The site on this GAD-like domain protein from Enterobacterales posed a mixed chemical problem: an antibody had to accommodate a run of carboxylates, which are costly to strip of water, while covering the proline, methionine and aromatic side chains beside them.

Target: MRDEYFKCLIDDLGEATQYKVVPTDAIEKWLGKLPDQLLYYWKTEGWNSYKDGLFSIVNPDDYEDIVDMWLEDTPFESMDSYHVIARNDFGKLYLCGQETGRNISISCVSNTIIYDKKEFYKKDKKRLDLDIAAFFANKSVKSLDLKGSGKTGIFSRAVKKHGPLNTDEIFGFEPAIVLGGEIKLENVKKLNMHIHLDILRQLSEPDIYGF

Starting Fv: VH: QVQLQESGPGLVAPSQSLSITCTVSGFSLTDERINWVRQPPGKGLEWLGMIKSERYKYYNSALKSRLSISKDNSKSQVFLKMNSLHTDDTARYYCARMQPMAGNYWGQGTTVTVSS VL: DIVLTQSPASLSASVGETVTITCRASGNIDFGAAWYQQKQGKSPQLLVYYELDRDDGVPSRFSGSGSGTQYSLKINSLQPDDFGSYYCQHLKSYTTFGGGTKLEIK

All structures and binding effects here, however plausible, were computed and not measured. Binder residues carry HC or LC for heavy or light chain, numbered sequentially along each, and unprefixed residues belong to the target.

At the outset, HC CDR1 and CDR2 faced acidic D68, E72 and E77, while LC F31 lay against P75, F76, M79 and Y115. Each variant was made from the parent, the best design up to that point.

## Variant 1

Together, LC D30F, LC L52I and LC Y94R were predicted to boost binding and were carried forward. The aspartate had only grazed P75 and I208, whereas the phenylalanine rested against both, plausibly a better match for nonpolar surface. LC I52 lost a faint contact with F120, and LC R94 brushed E72 as well as D73. No single substitution could be credited.

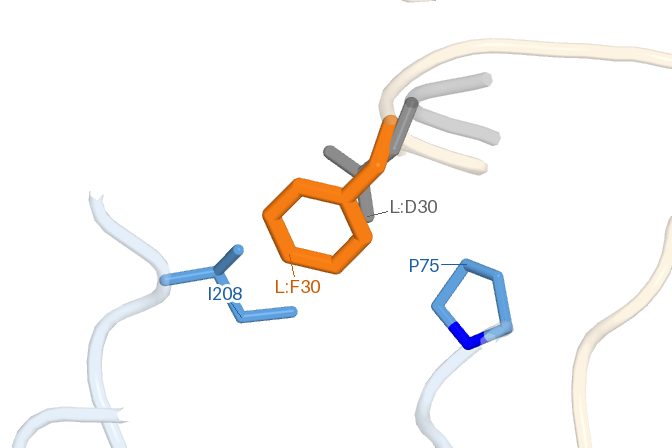
LC D30F near P75 and I208, with the old side chain gray, the new one orange and target residues blue. Dashes in these pictures mark polar contacts in a single prediction; the description keeps to bonds found in a majority of the models.

## Variant 2

HC D31A, LC F31L and LC R94E were computed to be strongly unfavorable, leaving no reliable model of the complex. Leucine may have covered the patch around F76 and M79 less well than the ring, and glutamate risked repulsion from E72 and D73. HC D31 had only skimmed K33.

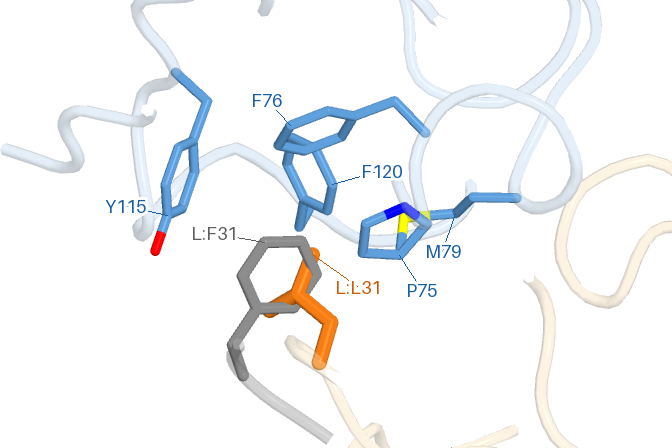
LC F31L with P75, F76, M79, Y115 and F120.

## Variant 3

Combining HC R55K, LC L91H and LC S93E was predicted to diminish binding sharply, and the Fv could not be placed with confidence. In the parent, HC R55 paired with D65, the LC L91 backbone bonded to S78, and LC S93 hydrogen-bonded to E77 and the D73 backbone. Replacing that small hydroxyl with a carboxylate was a likely problem, though not an isolated one.

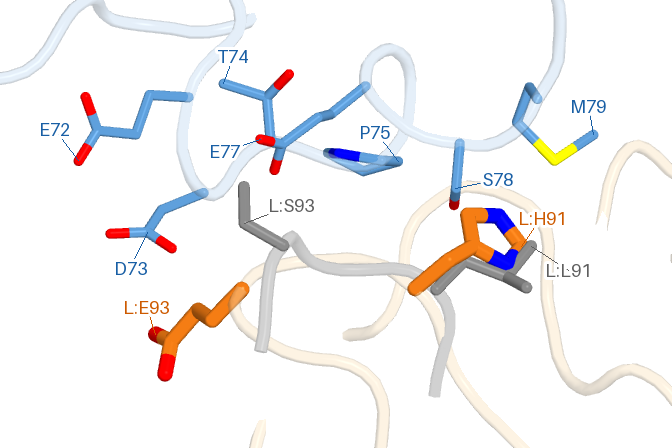
LC L91H and LC S93E beside D73, E77, S78 and their neighbors.

## Variant 4

HC R33N, HC Q99H and LC E51Y were computed to be highly unfavorable, with no dependable binding geometry. Asparagine probably lacked the reach that let HC R33 lie along E77 and bond to its backbone. The HC Q99 hydrogen bond to S81 and the light contact of LC E51 with K117 were also at stake.

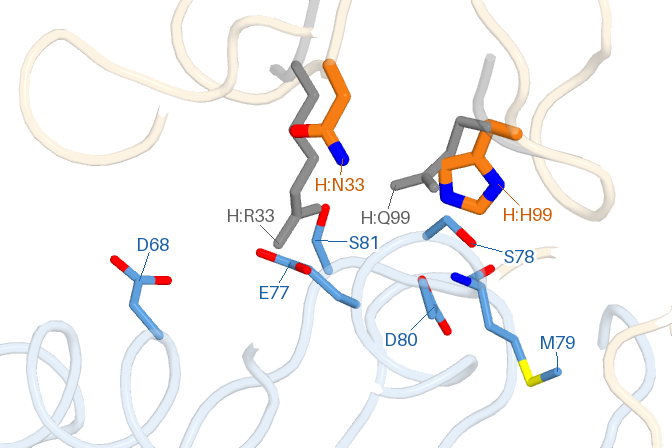
HC Q99H and HC R33N with D68 and the stretch from E77 to S81.

## Variant 5

HC Y56Q left predicted binding essentially unchanged, so the parent stayed. Glutamine kept the tyrosine's contact with D68 and hydrogen bond to E77, but gave up its bond to the D68 backbone and its packing against E77. The ring itself therefore seemed dispensable.

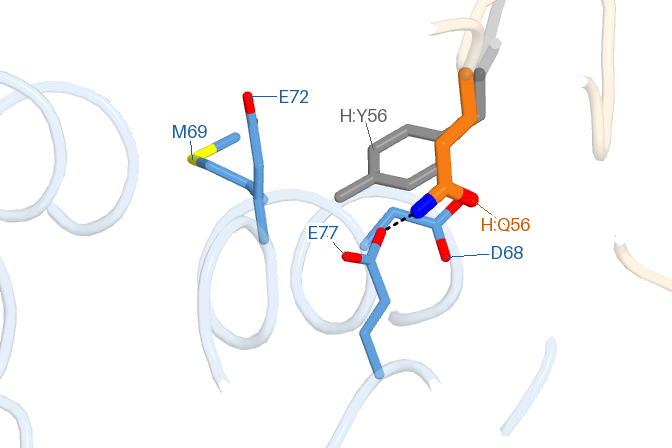
HC Y56Q among D68, M69, E72 and E77.

## Variant 6

On its own, HC R33H was predicted to diminish binding. Histidine still lay against E77 but no longer bonded to its backbone, and HC Y56 also lost hold of E77. New hydrogen bonds elsewhere, to S81 and the D65 backbone, apparently did not make up for arginine's length and charge.

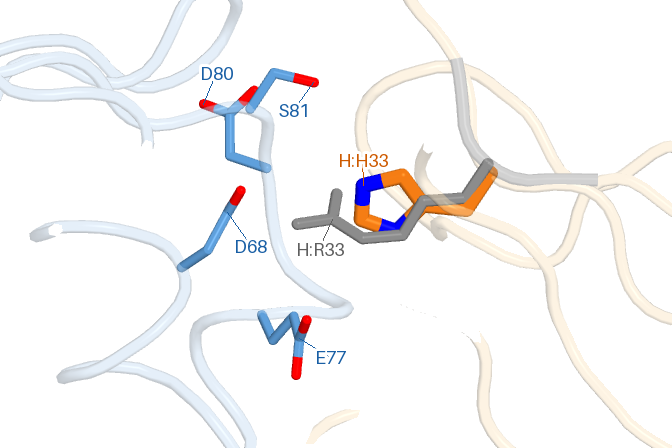
HC R33H with D68, E77, D80 and S81.

## Variant 7

The set HC R33G, LC Y50D and LC S93D was computed to be very unfavorable and gave no trustworthy complex. It removed the arginine at E77, the ring on M79 and the hydroxyl serving D73 and E77. Adding carboxylates near an acidic surface probably compounded those losses.

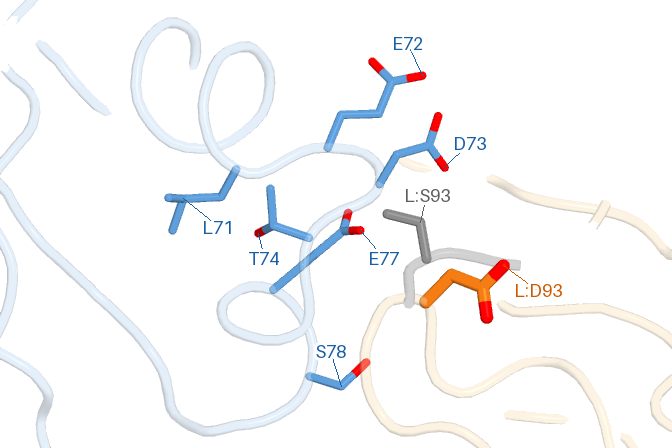
LC S93D, laid onto the parent's pose, with L71, E72, D73, T74, E77 and S78.

## Variant 8

HC R55T was predicted to boost binding, and this variant became the parent. The arginine had formed a salt bridge with D65, while threonine made no lasting contact with the target. The contacts did not explain the gain.

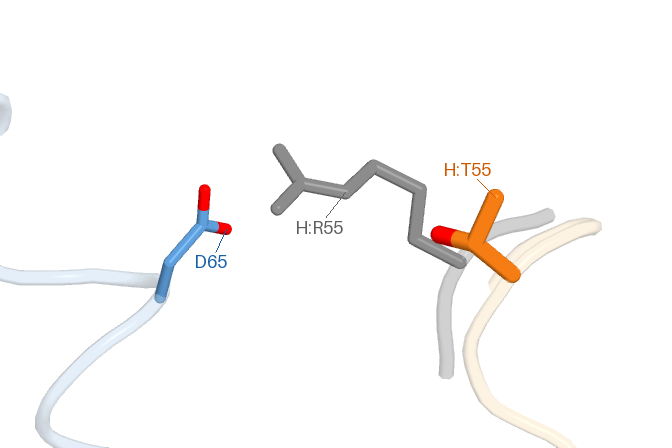
HC R55T and target D65.

## Variant 9

With LC K92Y, binding was predicted to diminish greatly, and the docking became uncertain. The lysine had lain against D73 and formed a salt bridge with it. A neutral, bulky ring could not supply that charge and may have fitted poorly.

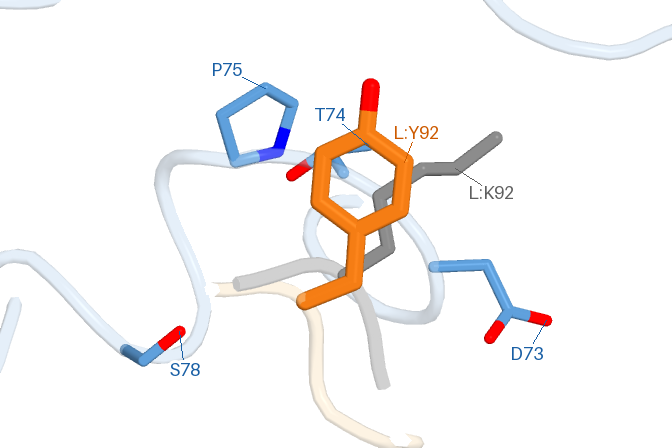
LC K92Y beside D73, T74, P75 and S78.

## Variant 10

HC R33P, HC P100A and HC M101D were computed to be severely unfavorable, and no convincing arrangement emerged. In this parent, HC R33 formed salt bridges with D68 and E77, HC P100 met M79, and HC M101 lay among M79, E99, T100, Y121 and K122. Losing the arginine or bringing an acid near E99 could each have contributed.

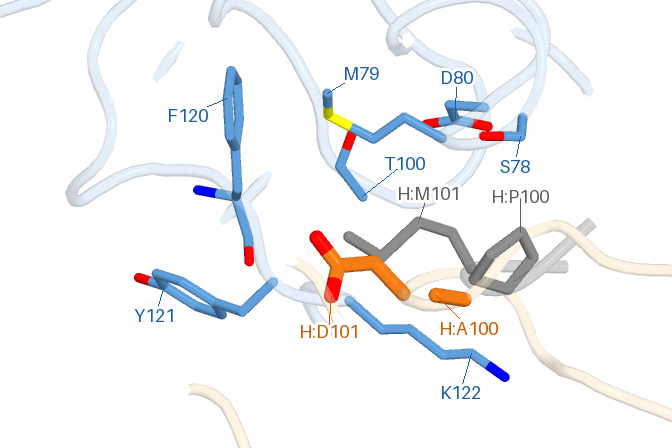
HC M101D and HC P100A near M79, D80, T100, Y121 and K122.

## Variant 11

HC M101A was computed to be favorable and was kept. Alanine gave up most of methionine's contacts, including a main-chain hydrogen bond with M79, but stayed against E99 and bonded through its backbone to K122. Meanwhile LC Y50 gained contact with T100 and a hydrogen bond to the M79 backbone. The smaller residue may have let that tyrosine settle in, outweighing the lost contact of LC F31 with P75 and the lost salt bridge from LC K92 to D73.

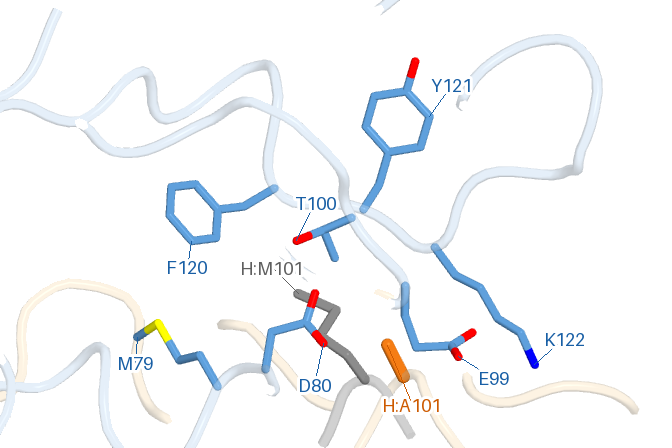
HC M101A with M79, E99, T100, Y121, K122 and nearby residues.

## Variant 12

The framework substitution LC Y49Q was predicted to diminish binding steeply, with no well-defined complex. The tyrosine had only glanced off K122, too little to explain the result. It may instead have supported neighboring LC Y50 or HC CDR3.

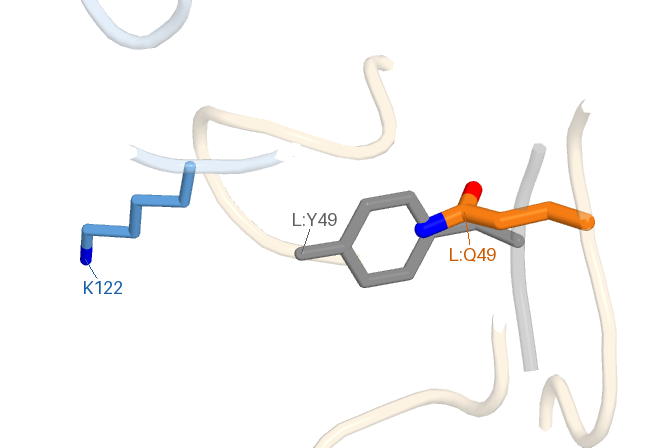
LC Y49Q and target K122.

## Variant 13

LC Y50F was computed to be unfavorable. Without the hydroxyl, the bond to the M79 backbone disappeared, and the ring left T100, F120 and Y121 to sit against P75 and M79. HC A101 also lost E99 and K122, suggesting that the hydroxyl helped hold this side of the interface in register.

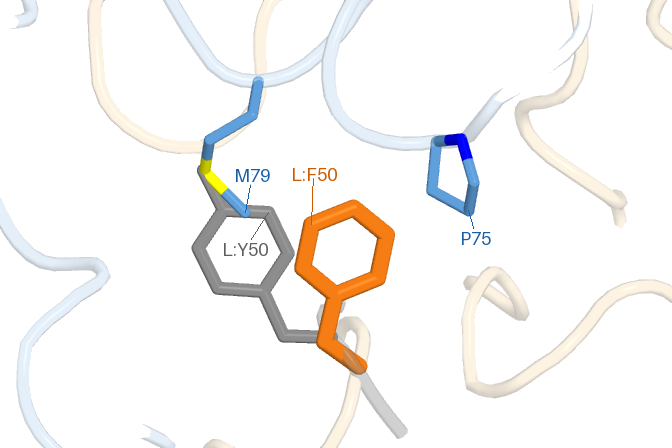
LC Y50F with P75 and M79, the old binder laid onto the new pose.

## Variant 14

HC Y56R was predicted to boost binding and passed into the parent. Arginine kept the contact with D68 and added a salt bridge to E72. It let go of E77, but HC Y58 switched its hydrogen bond from E72 to E77. A cation seemed to suit this acidic cluster better than either tyrosine or glutamine.

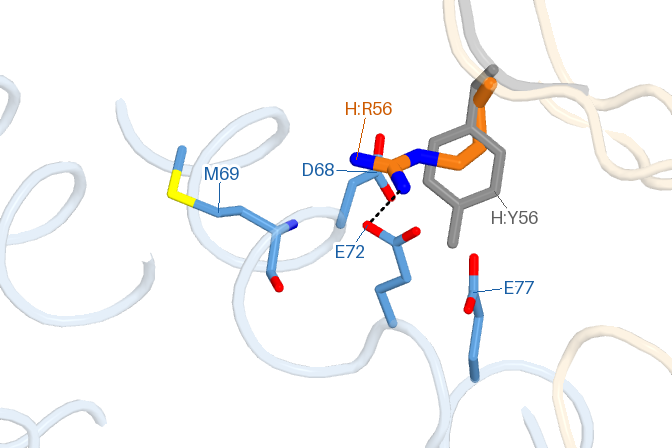
HC Y56R among D68, M69, E72 and E77.

## Variant 15

HC Y58R, HC A102L and LC G32A together were computed to be markedly unfavorable. The arginine formed a salt bridge with E72 but abandoned the tyrosine's hold on E77. The leucine still met E99, and the new alanine pressed closer to P75, while HC P100 lost M79 and HC A101 lost K122. Added bulk may have displaced HC CDR3, although the effects could not be separated.

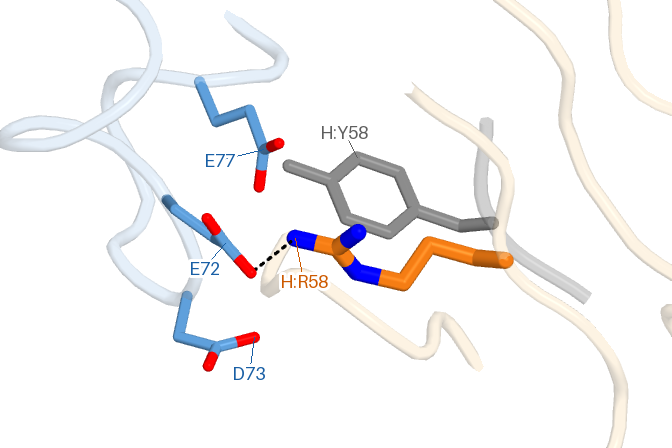
HC Y58R beside E72, D73 and E77.

## Variant 16

HC D31N was predicted to diminish binding by a wide margin. The aspartate had no persistent target contact, and asparagine scarcely reached S81, so local contacts offered no explanation. Farther away, HC A101 lost E99 and K122, hinting at a broader shift despite regained contacts with P75 and D73.

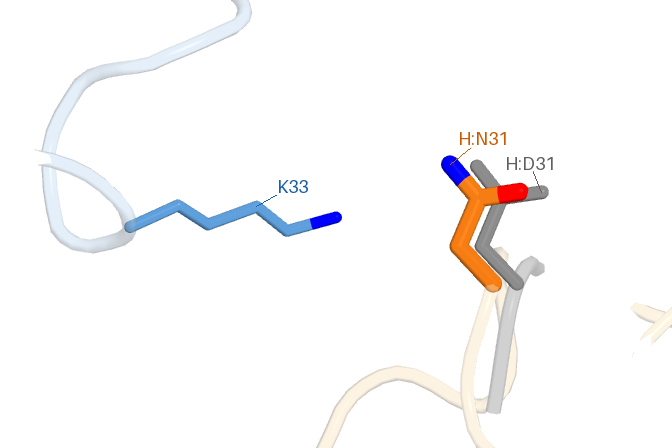
HC D31N and target K33.

## What the target favored

The best design was variant 14, predicted to bind far better than the start and modelled with a confident interface. It carried HC R55T, HC Y56R, HC M101A, LC D30F, LC L52I and LC Y94R.

Final Fv: VH: QVQLQESGPGLVAPSQSLSITCTVSGFSLTDERINWVRQPPGKGLEWLGMIKSETRKYYNSALKSRLSISKDNSKSQVFLKMNSLHTDDTARYYCARMQPAAGNYWGQGTTVTVSS VL: DIVLTQSPASLSASVGETVTITCRASGNIFFGAAWYQQKQGKSPQLLVYYEIDRDDGVPSRFSGSGSGTQYSLKINSLQPDDFGSYYCQHLKSRTTFGGGTKLEIK

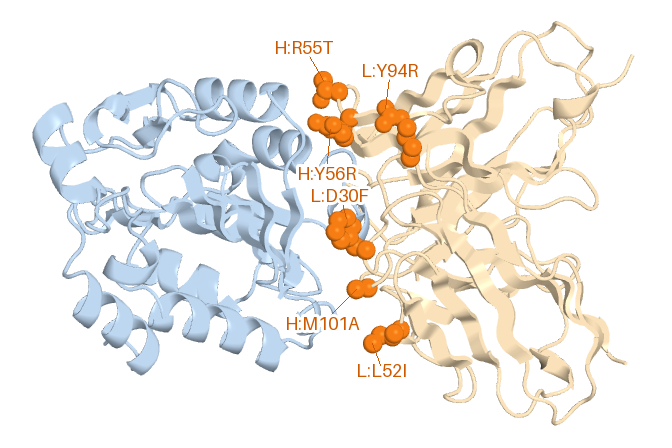
The final complex, with the target pale blue, the binder pale orange and side chains that differ from the start as orange spheres.

Along the acidic stretch of D68, E72, D73 and E77, the predictions favored long cations at HC 33, HC 56 and LC 92. HC K52 and LC R94 supplied further salt bridges, and HC Y58 and LC S93 offered hydroxyls to E77, though none of these was tested alone. Charge was not enough by itself, since threonine outperformed a salt-bridging arginine at HC 55.

Over the nonpolar surface of P75, F76, M79, Y115 and I208, the favored design placed phenylalanines at LC 30 and LC 31. Beside them, the predictions preferred a tyrosine at LC 50, bonded to the M79 backbone, and a small alanine at HC 101.

They argued against shortening HC R33 or removing the LC Y50 hydroxyl and, less directly, against adding carboxylates opposite the target's acids. They also favored leaving LC Y49 and HC D31 alone, because a residue with little direct contact was not necessarily free to change.